The target is a bacterial phage tail protein.

Target sequence: MAIYRDAPYPPCHFTVDLGTGETWSPNTGLLEVVFPEARLVVADYRPGNSKTPEPQKVQTGVEYGTLILRRTVNGSLDWYQWWNEFRNGSTGNTRSVTIHLMNEDLSNVVLTWKFFRARPVNHLFSNLTGLGGELFVESLELAFERLEME

Starting minibinder sequence: GEAIELLKNYKEAVIGFGMLLEGDKPVFKYRIRLTDKDGNKYTIYFRSKYPVEYTPDSIIELLN

This is the structural model for those sequences.
């Protein structure tokens, strides 16, 4: 569904649910969502019959990278423990991850990204310098099988 | 502009997109790496106060 506005939709908060029902947001320490890089390749496609009034751009495929989440370190082991399920070669539980972009007053969802069968592939700590000093940051990198936007 | 022409005439594009807060306002960061049909490589960075779908067509519309 498309929502028309006189101006671009204003910036708003975003939330992440890692499939546990618990929601993370900037208010609870979520710092950054780095969405999967989308790699697009355009082939020389010549339709044999073009009956549409507009040309169509045809991609030969889309490859997605990983999703990266960053939060301030809060002492919780939840991200580490989920990653550790997979690091040792055990069958861990994949999860459906949902990311919402909210409107300015937090009353409505503007966009939803759903990542199906997500699993951790990396977990690390780092320092992030700049915005008022150093932050100790926890990063979780997720691979997934399918991405849907709504 | 020049970025728009590159986005219309690419052989390969890698579109990166991130969101974070700066102060109390979300910021949307884009990095777009393009290879044109001659094999030349370009990188476009921009920031936006507004999210778009991370496709070339949506980004072209934002840059207009």
């Amino acid at each position: 569904m498309a929502i028309y506005r006189d101006a671009p939709y204003p910036p708003c908060h975003f939330t992440v649910d890692l499939g546990t029902g618990e929601t993370w947001s900037p208010n609870t320490g979520l710092l950054e969502v780095v969405f999967p890089e989308a790699r697009l390749v355009v082939a020389d496609y010549r339709p044999g019959n073009s009956k549409t009034p507009e040309p169509q751009k045809v991609q030969t495929g889309v490859e997605y990278g990983t999703l990266i989440l960053r939060r301030t370190v809060n002492g919780s082991l939840d991200w580490y423990q989920w990653w550790n399920e997979f690091r040792n070669g055990s069958t861990g539980n994949t999860r459906s991850v949902t990311i919402h972009l909210m409107n300015e007053d937090l009353s409505n969802v503007v966009l939803t990204w759903k990542f199906f069968r997500a699993r951790p592939v990396n977990h690390l700590f780092s320092n992030l310098t700049g915005l008022g000093g150093e932050l100790f940051v926890e990063s979780l990198e997720l691979a997934f099988e399918r991405l849907e936007m709504e | 502009g020049e970025a728009i022409e590159l986005l219309k005439n690419y052989k390969e594009a890698v579109i990166g997109f991130g969101m974070l807060l700066e102060g109390d306002k979300p910021v949307f960061k884009y990095r777009i790496r393009l290879t044109d049909k001659d094999g030349n490589k370009y990188t476009i960075y921009f920031r936006s106060k507004y999210p778009v779908e991370y496709t070339p067509d949506s980004i072209i519309e934002l840059l207009n």

All structures and outcomes here are computed rather than measured, with the effect of each mutation inferred from a prediction of the complex.

The first design mutates the binder's glutamate 12 to tyrosine, and is expected to be a much weaker binder than the starting design. Glu12, in the binder's first strand, lies against target Arg39 and forms a salt bridge with it. With tyrosine there, the binder can no longer be placed reliably on the target. The likely reason is that a bulky, neutral ring cannot replace the charge pairing with arginine. Glu12 is kept.

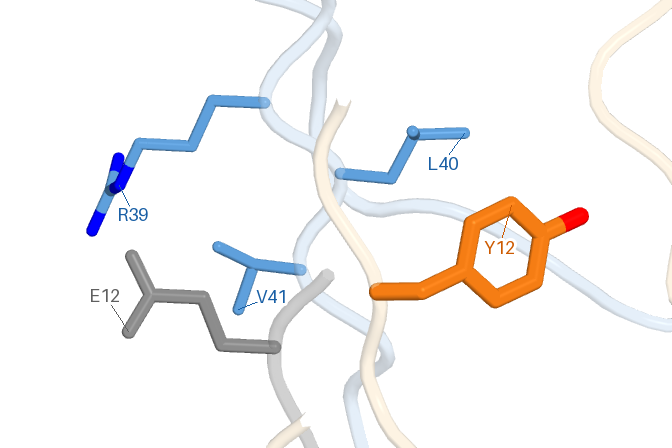
Glutamate 12 to tyrosine, overlaid on the earlier pose, with the old side chain in gray, the new one in orange and target Arg39, Leu40 and Val41 in blue. The close-ups each come from a single predicted structure, whose polar contacts are dashed; the description keeps to bonds found in a majority of the models.

Changing isoleucine 15 to valine, further along the same strand, is predicted to be deleterious. Both residues make a backbone hydrogen bond with target Ala38, but only isoleucine, longer by one carbon, rests against target Leu40. Binder Phe17 gains a contact with target Trp113, which apparently does not make up for the lost hydrophobic contact. The starting design remains the best so far.

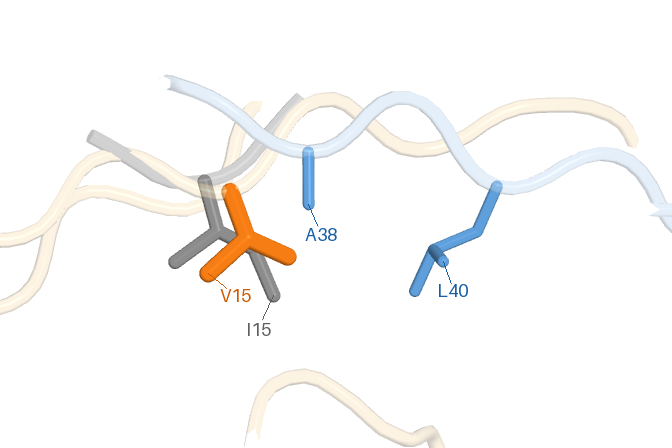
Isoleucine 15 to valine, beside target Ala38 and Leu40.

When proline 26 is mutated to tyrosine in the binder's second strand, the modelled interface deteriorates. Pro26 only grazes target His13, and the variant has no dependable docked position, so the contacts explain little. Proline may help shape the strand, or tyrosine may be too large for the space. The proline stays.

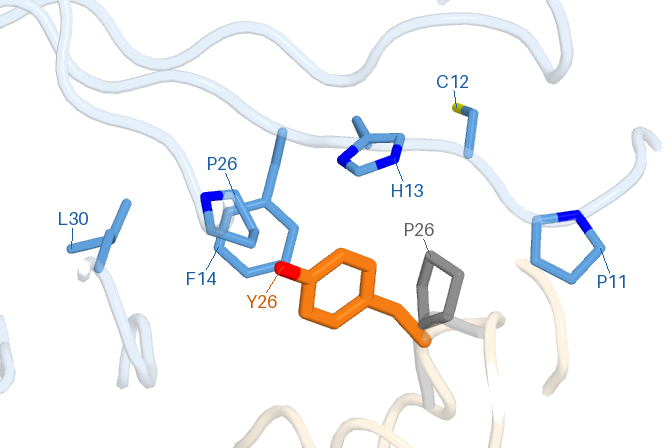
Proline 26 to tyrosine, overlaid on the earlier pose near target His13, Phe14 and Pro26.

The next design combines methionine 19 to asparagine with arginine 33 to tyrosine, and the pair is predicted to be severely damaging. Met19, in the first strand, nestles among target Phe14, Val33 and Phe35 and shares a backbone hydrogen bond with Val33. Arg33, in the second strand, forms a salt bridge with target Glu37. The prediction yields no settled complex, which could reflect a polar amide in a hydrophobic patch, the missing positive charge, or both. Neither mutation is kept.

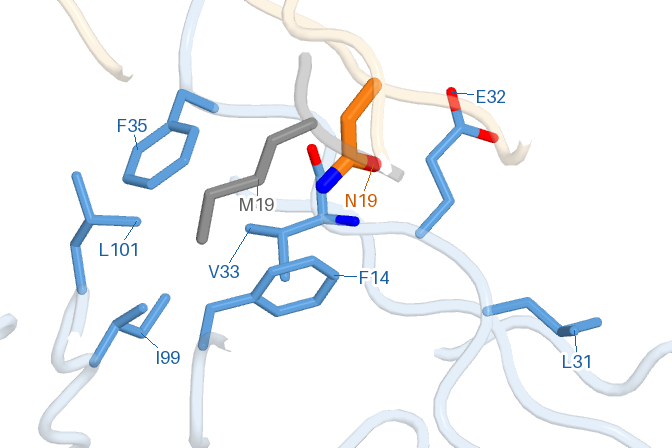
Methionine 19 to asparagine, overlaid on the earlier pose among target Phe14, Val33 and Phe35.

Methionine 19 to proline, made alone, is also expected to hurt badly, and it leaves the binder's placement uncertain. Proline lacks methionine's reach toward the target's aromatic rings. It also has no backbone NH to donate and fits poorly within a paired strand, so it probably disturbs the pairing at target Val33 as well. Met19 is retained.

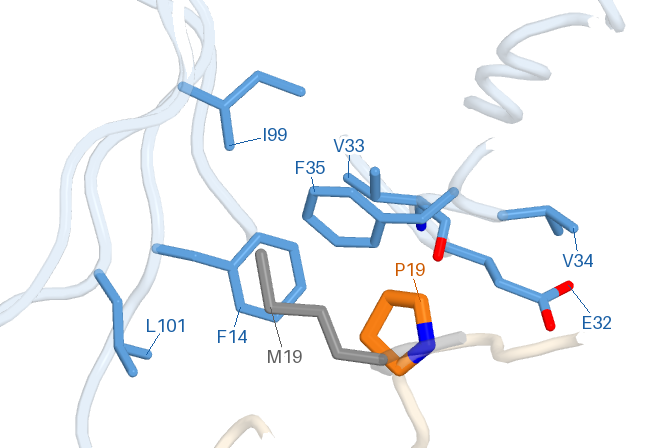
Methionine 19 to proline, overlaid on the earlier pose near target Phe14, Val33 and Phe35.

A design carrying tyrosine 10 to glutamate and phenylalanine 28 to methionine is expected to be a far weaker binder. Tyr10, in the loop before the first strand, leans on target Val42, while Phe28, in the second strand, meets target Leu101. No convincing arrangement of the chains emerges without these rings. Each seems suited to its nonpolar partner, but their contributions cannot be separated here, and both are kept.

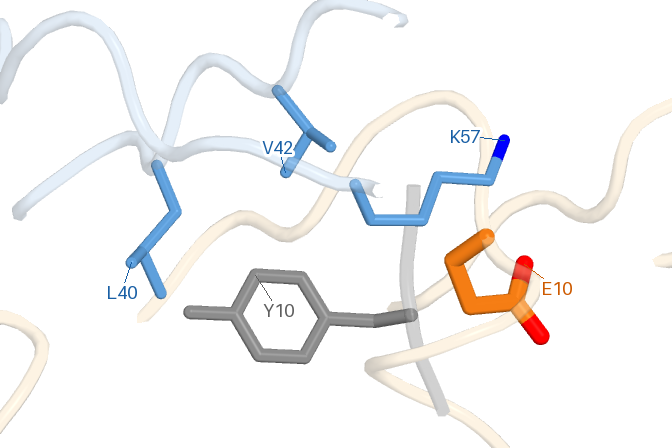
Tyrosine 10 to glutamate, with target Leu40, Val42 and Lys57.

Mutating valine 14 to isoleucine in the first strand is predicted to be advantageous. Both side chains lie against target Glu37 and Arg39, and elsewhere binder Pro51 gains a contact with target Trp113. Isoleucine retains the branched shape that favors a strand, and its extra carbon may cover the aliphatic stems of the charged residues more fully. This becomes the best design so far.

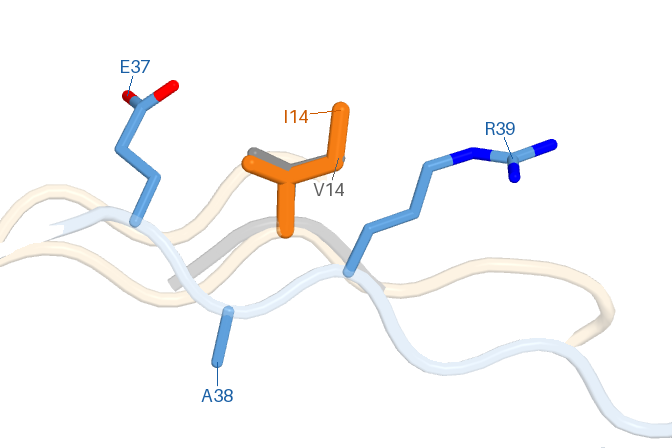
Valine 14 to isoleucine, beside target Glu37, Ala38 and Arg39.

Returning isoleucine 14 to valine while changing phenylalanine 28 to leucine is predicted to be strongly deleterious. Ile14 had met target Glu37 and Arg39, and Phe28 target Leu101, but the binder now has no well-defined position. Because the starting design docks with Val14 and differs from this one only at position 28, the loss of docking points to the leucine. Hydrophobicity alone seems insufficient there, and a broad, flat ring may be needed. Both mutations are dropped.

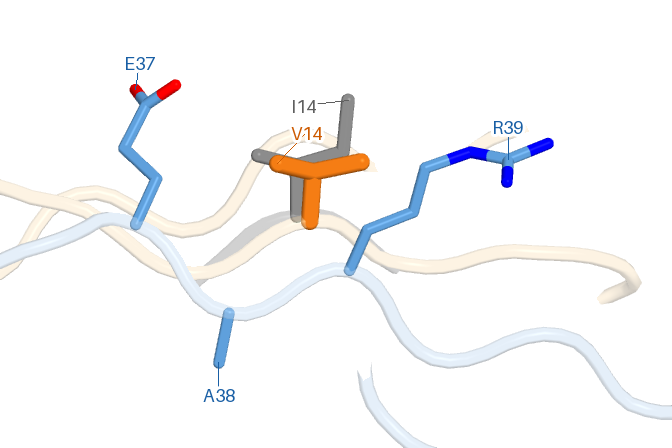
Isoleucine 14 to valine, overlaid on the earlier pose beside target Glu37, Ala38 and Arg39.

With glutamate 12 to arginine and phenylalanine 17 to tyrosine, both in the first strand, the modelled interface deteriorates sharply. Arginine puts a positive charge opposite target Arg39, where Glu12 had made a salt bridge. Phe17 had met target Phe35 through its ring and a backbone hydrogen bond. Charge repulsion is a plausible cause, but the new complex is too uncertain to inspect, and this design alone cannot separate the mutations. It is set aside.

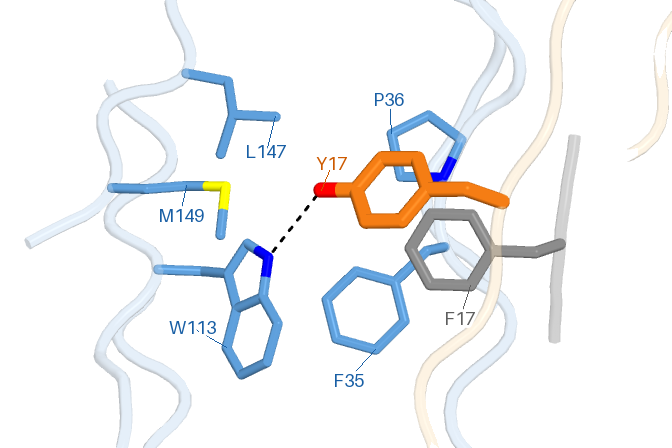
Phenylalanine 17 to tyrosine, with target Phe35, Pro36 and Trp113.

Isoleucine 14 to alanine together with glycine 18 to valine is expected to help. Gly18, in the first strand, only skims target residues 32 to 35, whereas valine settles against Glu32 and Val34. Ala14 still touches target Glu37 but no longer reaches Arg39. Binder Glu12 shifts its packing from target Arg39 to Val41, and binder Leu20 loses contact with target Glu32. Valine's added surface and preference for strands plausibly outweigh these losses, although neither mutation is tested alone. Both pass into the new best design so far.

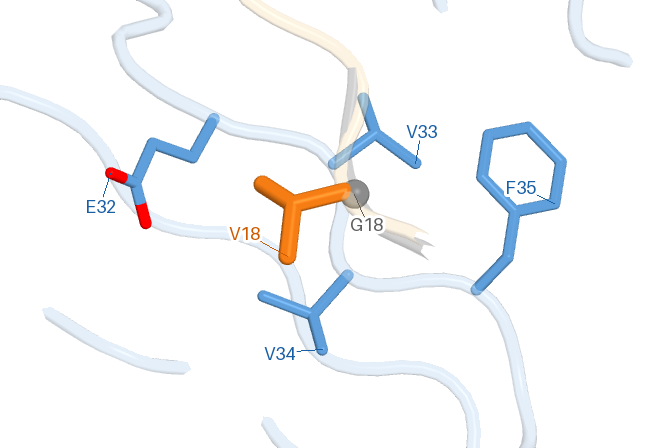
Glycine 18 to valine, across from target Glu32, Val33, Val34 and Phe35.

The next design changes alanine 14 to isoleucine and phenylalanine 17 to tyrosine, and the modelled interface improves. Ile14 and Glu12 both lie against target Arg39 again. Tyr17 preserves the ring contact and backbone hydrogen bond with target Phe35 and adds a hydrogen bond to target Trp113, which binder Phe28 now touches too. Contacts lapse between binder Glu12, Pro51 and Pro56 and target Val41, Leu101 and Leu40, respectively. Either mutation could account for the gain, and both are carried forward. That Tyr17 fits here suggests that Arg12 was the main problem in the earlier pairing.

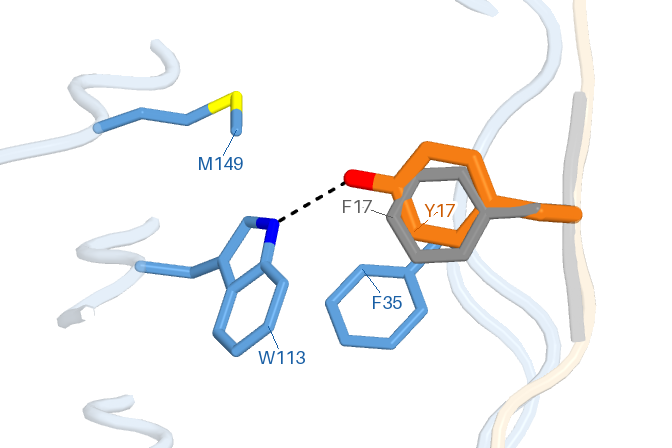
Phenylalanine 17 to tyrosine, with target Phe35, Trp113 and Met149.

Leucine 21 to methionine, toward the end of the first strand, is predicted to be neutral. Either side chain sits against target His13, Phe14 and Pro26, and the binder's own Pro26 picks up a contact with target Phe14. This patch appears to accept nonpolar side chains of similar size, whether branched or not. The best design so far keeps Leu21.

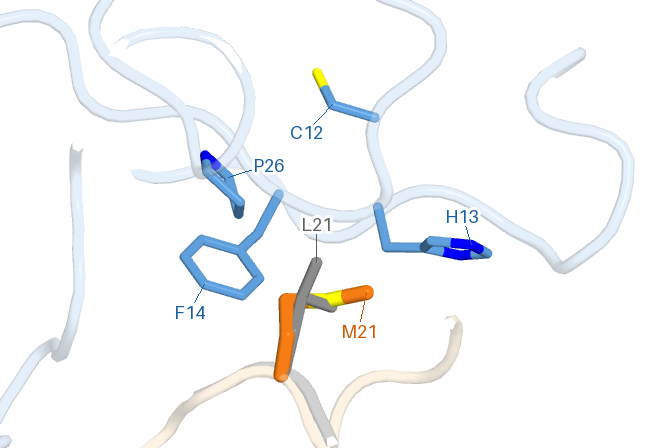
Leucine 21 to methionine, near target Cys12, His13, Phe14 and Pro26.

Mutating proline 51 to phenylalanine, in a binder loop, is predicted to be highly damaging. The compact proline ring fits against target Leu111 and Trp113, and with phenylalanine no trustworthy binding position is found. Although the site is hydrophobic, the larger ring may crowd it, or the loop may depend on proline's rigidity. The mutation is not kept.

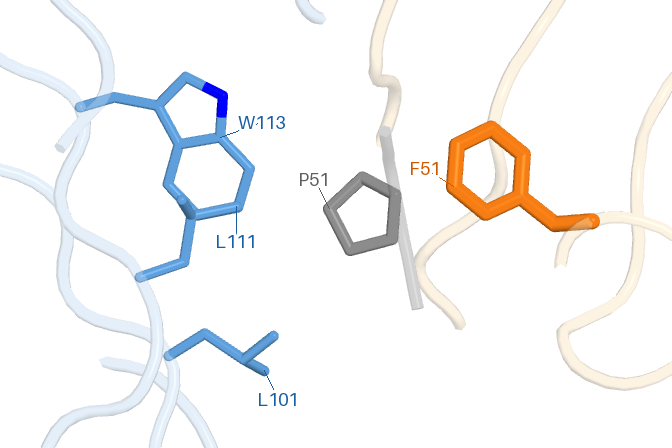
Proline 51 to phenylalanine, overlaid on the earlier pose near target Leu101, Leu111 and Trp113.

A design with isoleucine 14 to tryptophan and phenylalanine 28 to isoleucine is expected to be a weaker binder. Trp14 keeps the contacts with target Glu37 and Arg39, although binder Glu12 no longer lies against that arginine. Ile28 makes no consistent contact with the target, where phenylalanine had reached Leu101 and Trp113, and binder Met19 now touches Trp113. The loss at position 28 fits a need for an aromatic ring, but tryptophan's bulk may contribute as well. Neither mutation is adopted.

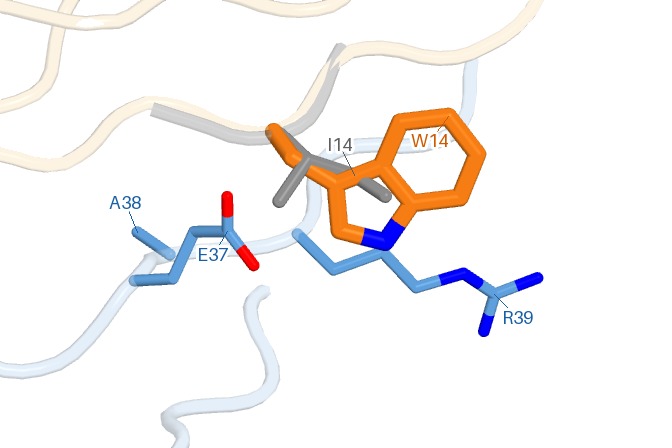
Isoleucine 14 to tryptophan, beside target Glu37, Ala38 and Arg39.

Tyrosine 54 to phenylalanine, which removes only a hydroxyl from a binder loop, is expected to hurt. Tyr54 makes a hydrogen bond to the backbone of target Pro36 and lodges among target Ala38, Tyr64 and Met149. Phenylalanine loses all of this and merely brushes target Leu40, while binder Pro51 regains contact with target Leu101. The hydroxyl thus appears to hold the whole ring in place. Tyr54 stays.

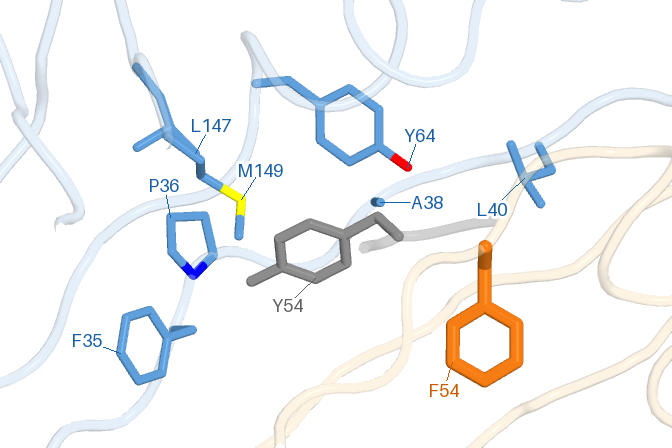
Tyrosine 54 to phenylalanine, with target Pro36, Ala38, Leu40, Tyr64 and Met149.

Combining isoleucine 15 to threonine with proline 26 to serine is predicted to be severely deleterious. In the best design so far, Ile15 rests against target Leu40, and binder Pro26 against target His13 and Leu101. The variant cannot be docked with any certainty. Small polar side chains probably serve these largely nonpolar contacts poorly, and since both positions are sensitive to single mutations, either or both may be responsible. Neither change is kept.

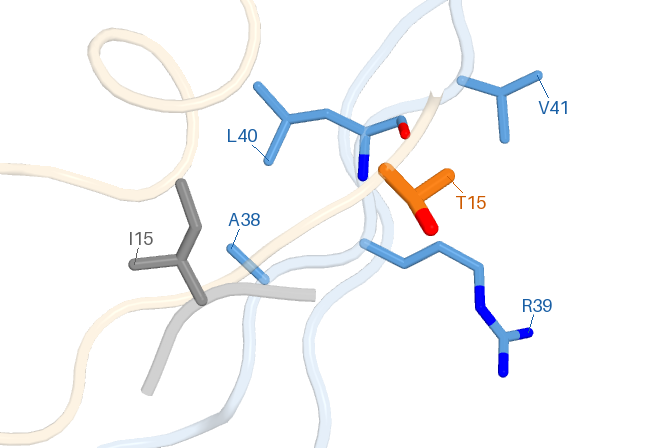
Isoleucine 15 to threonine, overlaid on the earlier pose beside target Ala38, Arg39 and Leu40.

The best design overall carries valine 14 to isoleucine, phenylalanine 17 to tyrosine and glycine 18 to valine. Its interface is predicted with confidence, and it is expected to be a much stronger binder than the starting design.

Final sequence: GEAIELLKNYKEAIIGYVMLLEGDKPVFKYRIRLTDKDGNKYTIYFRSKYPVEYTPDSIIELLN

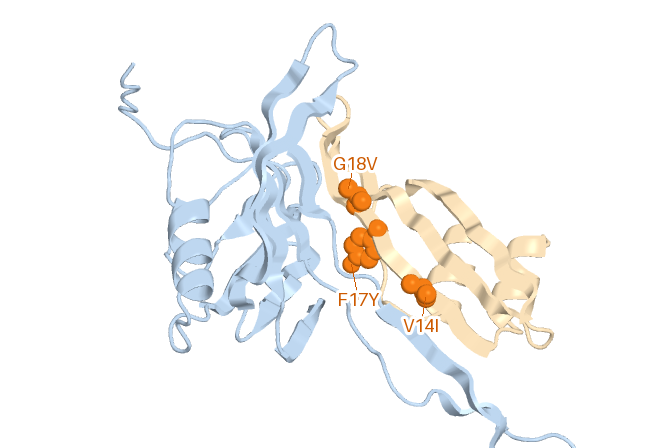
The final complex, with the target in pale blue, the binder in pale orange and the side chains that differ from the start as orange spheres.

Against this target, the predictions favor a binder strand whose residues 11, 13, 15, 17 and 19 pair through backbone hydrogen bonds with the target segment from Val33 to Val42. Along it they favor nonpolar side chains with enough reach: isoleucine at 14 over the stems of target Glu37 and Arg39, isoleucine at 15 against Leu40, methionine at 19 among Phe14, Val33 and Phe35, and leucine or methionine at 21. Binder Tyr17, which hydrogen bonds to target Trp113, and Val18, which covers target Glu32 and Val34, also belong to the favored set, though each is assessed only alongside another mutation. Charges are complementary, with binder Glu12 facing target Arg39, and binder Arg31 and Arg33 facing target Glu37.

Beyond that strand, the predictions favor phenylalanine at binder position 28 against target Leu101 and Trp113, compact prolines at 26 and 51, and tyrosine at 54 with its hydroxyl on the target backbone. They argue against removing the negative charge at 12, shortening the side chain at 15, interrupting the strand with proline at 19, trading the ring at 28 for an aliphatic group, or putting large aromatic rings in place of the prolines at 26 and 51.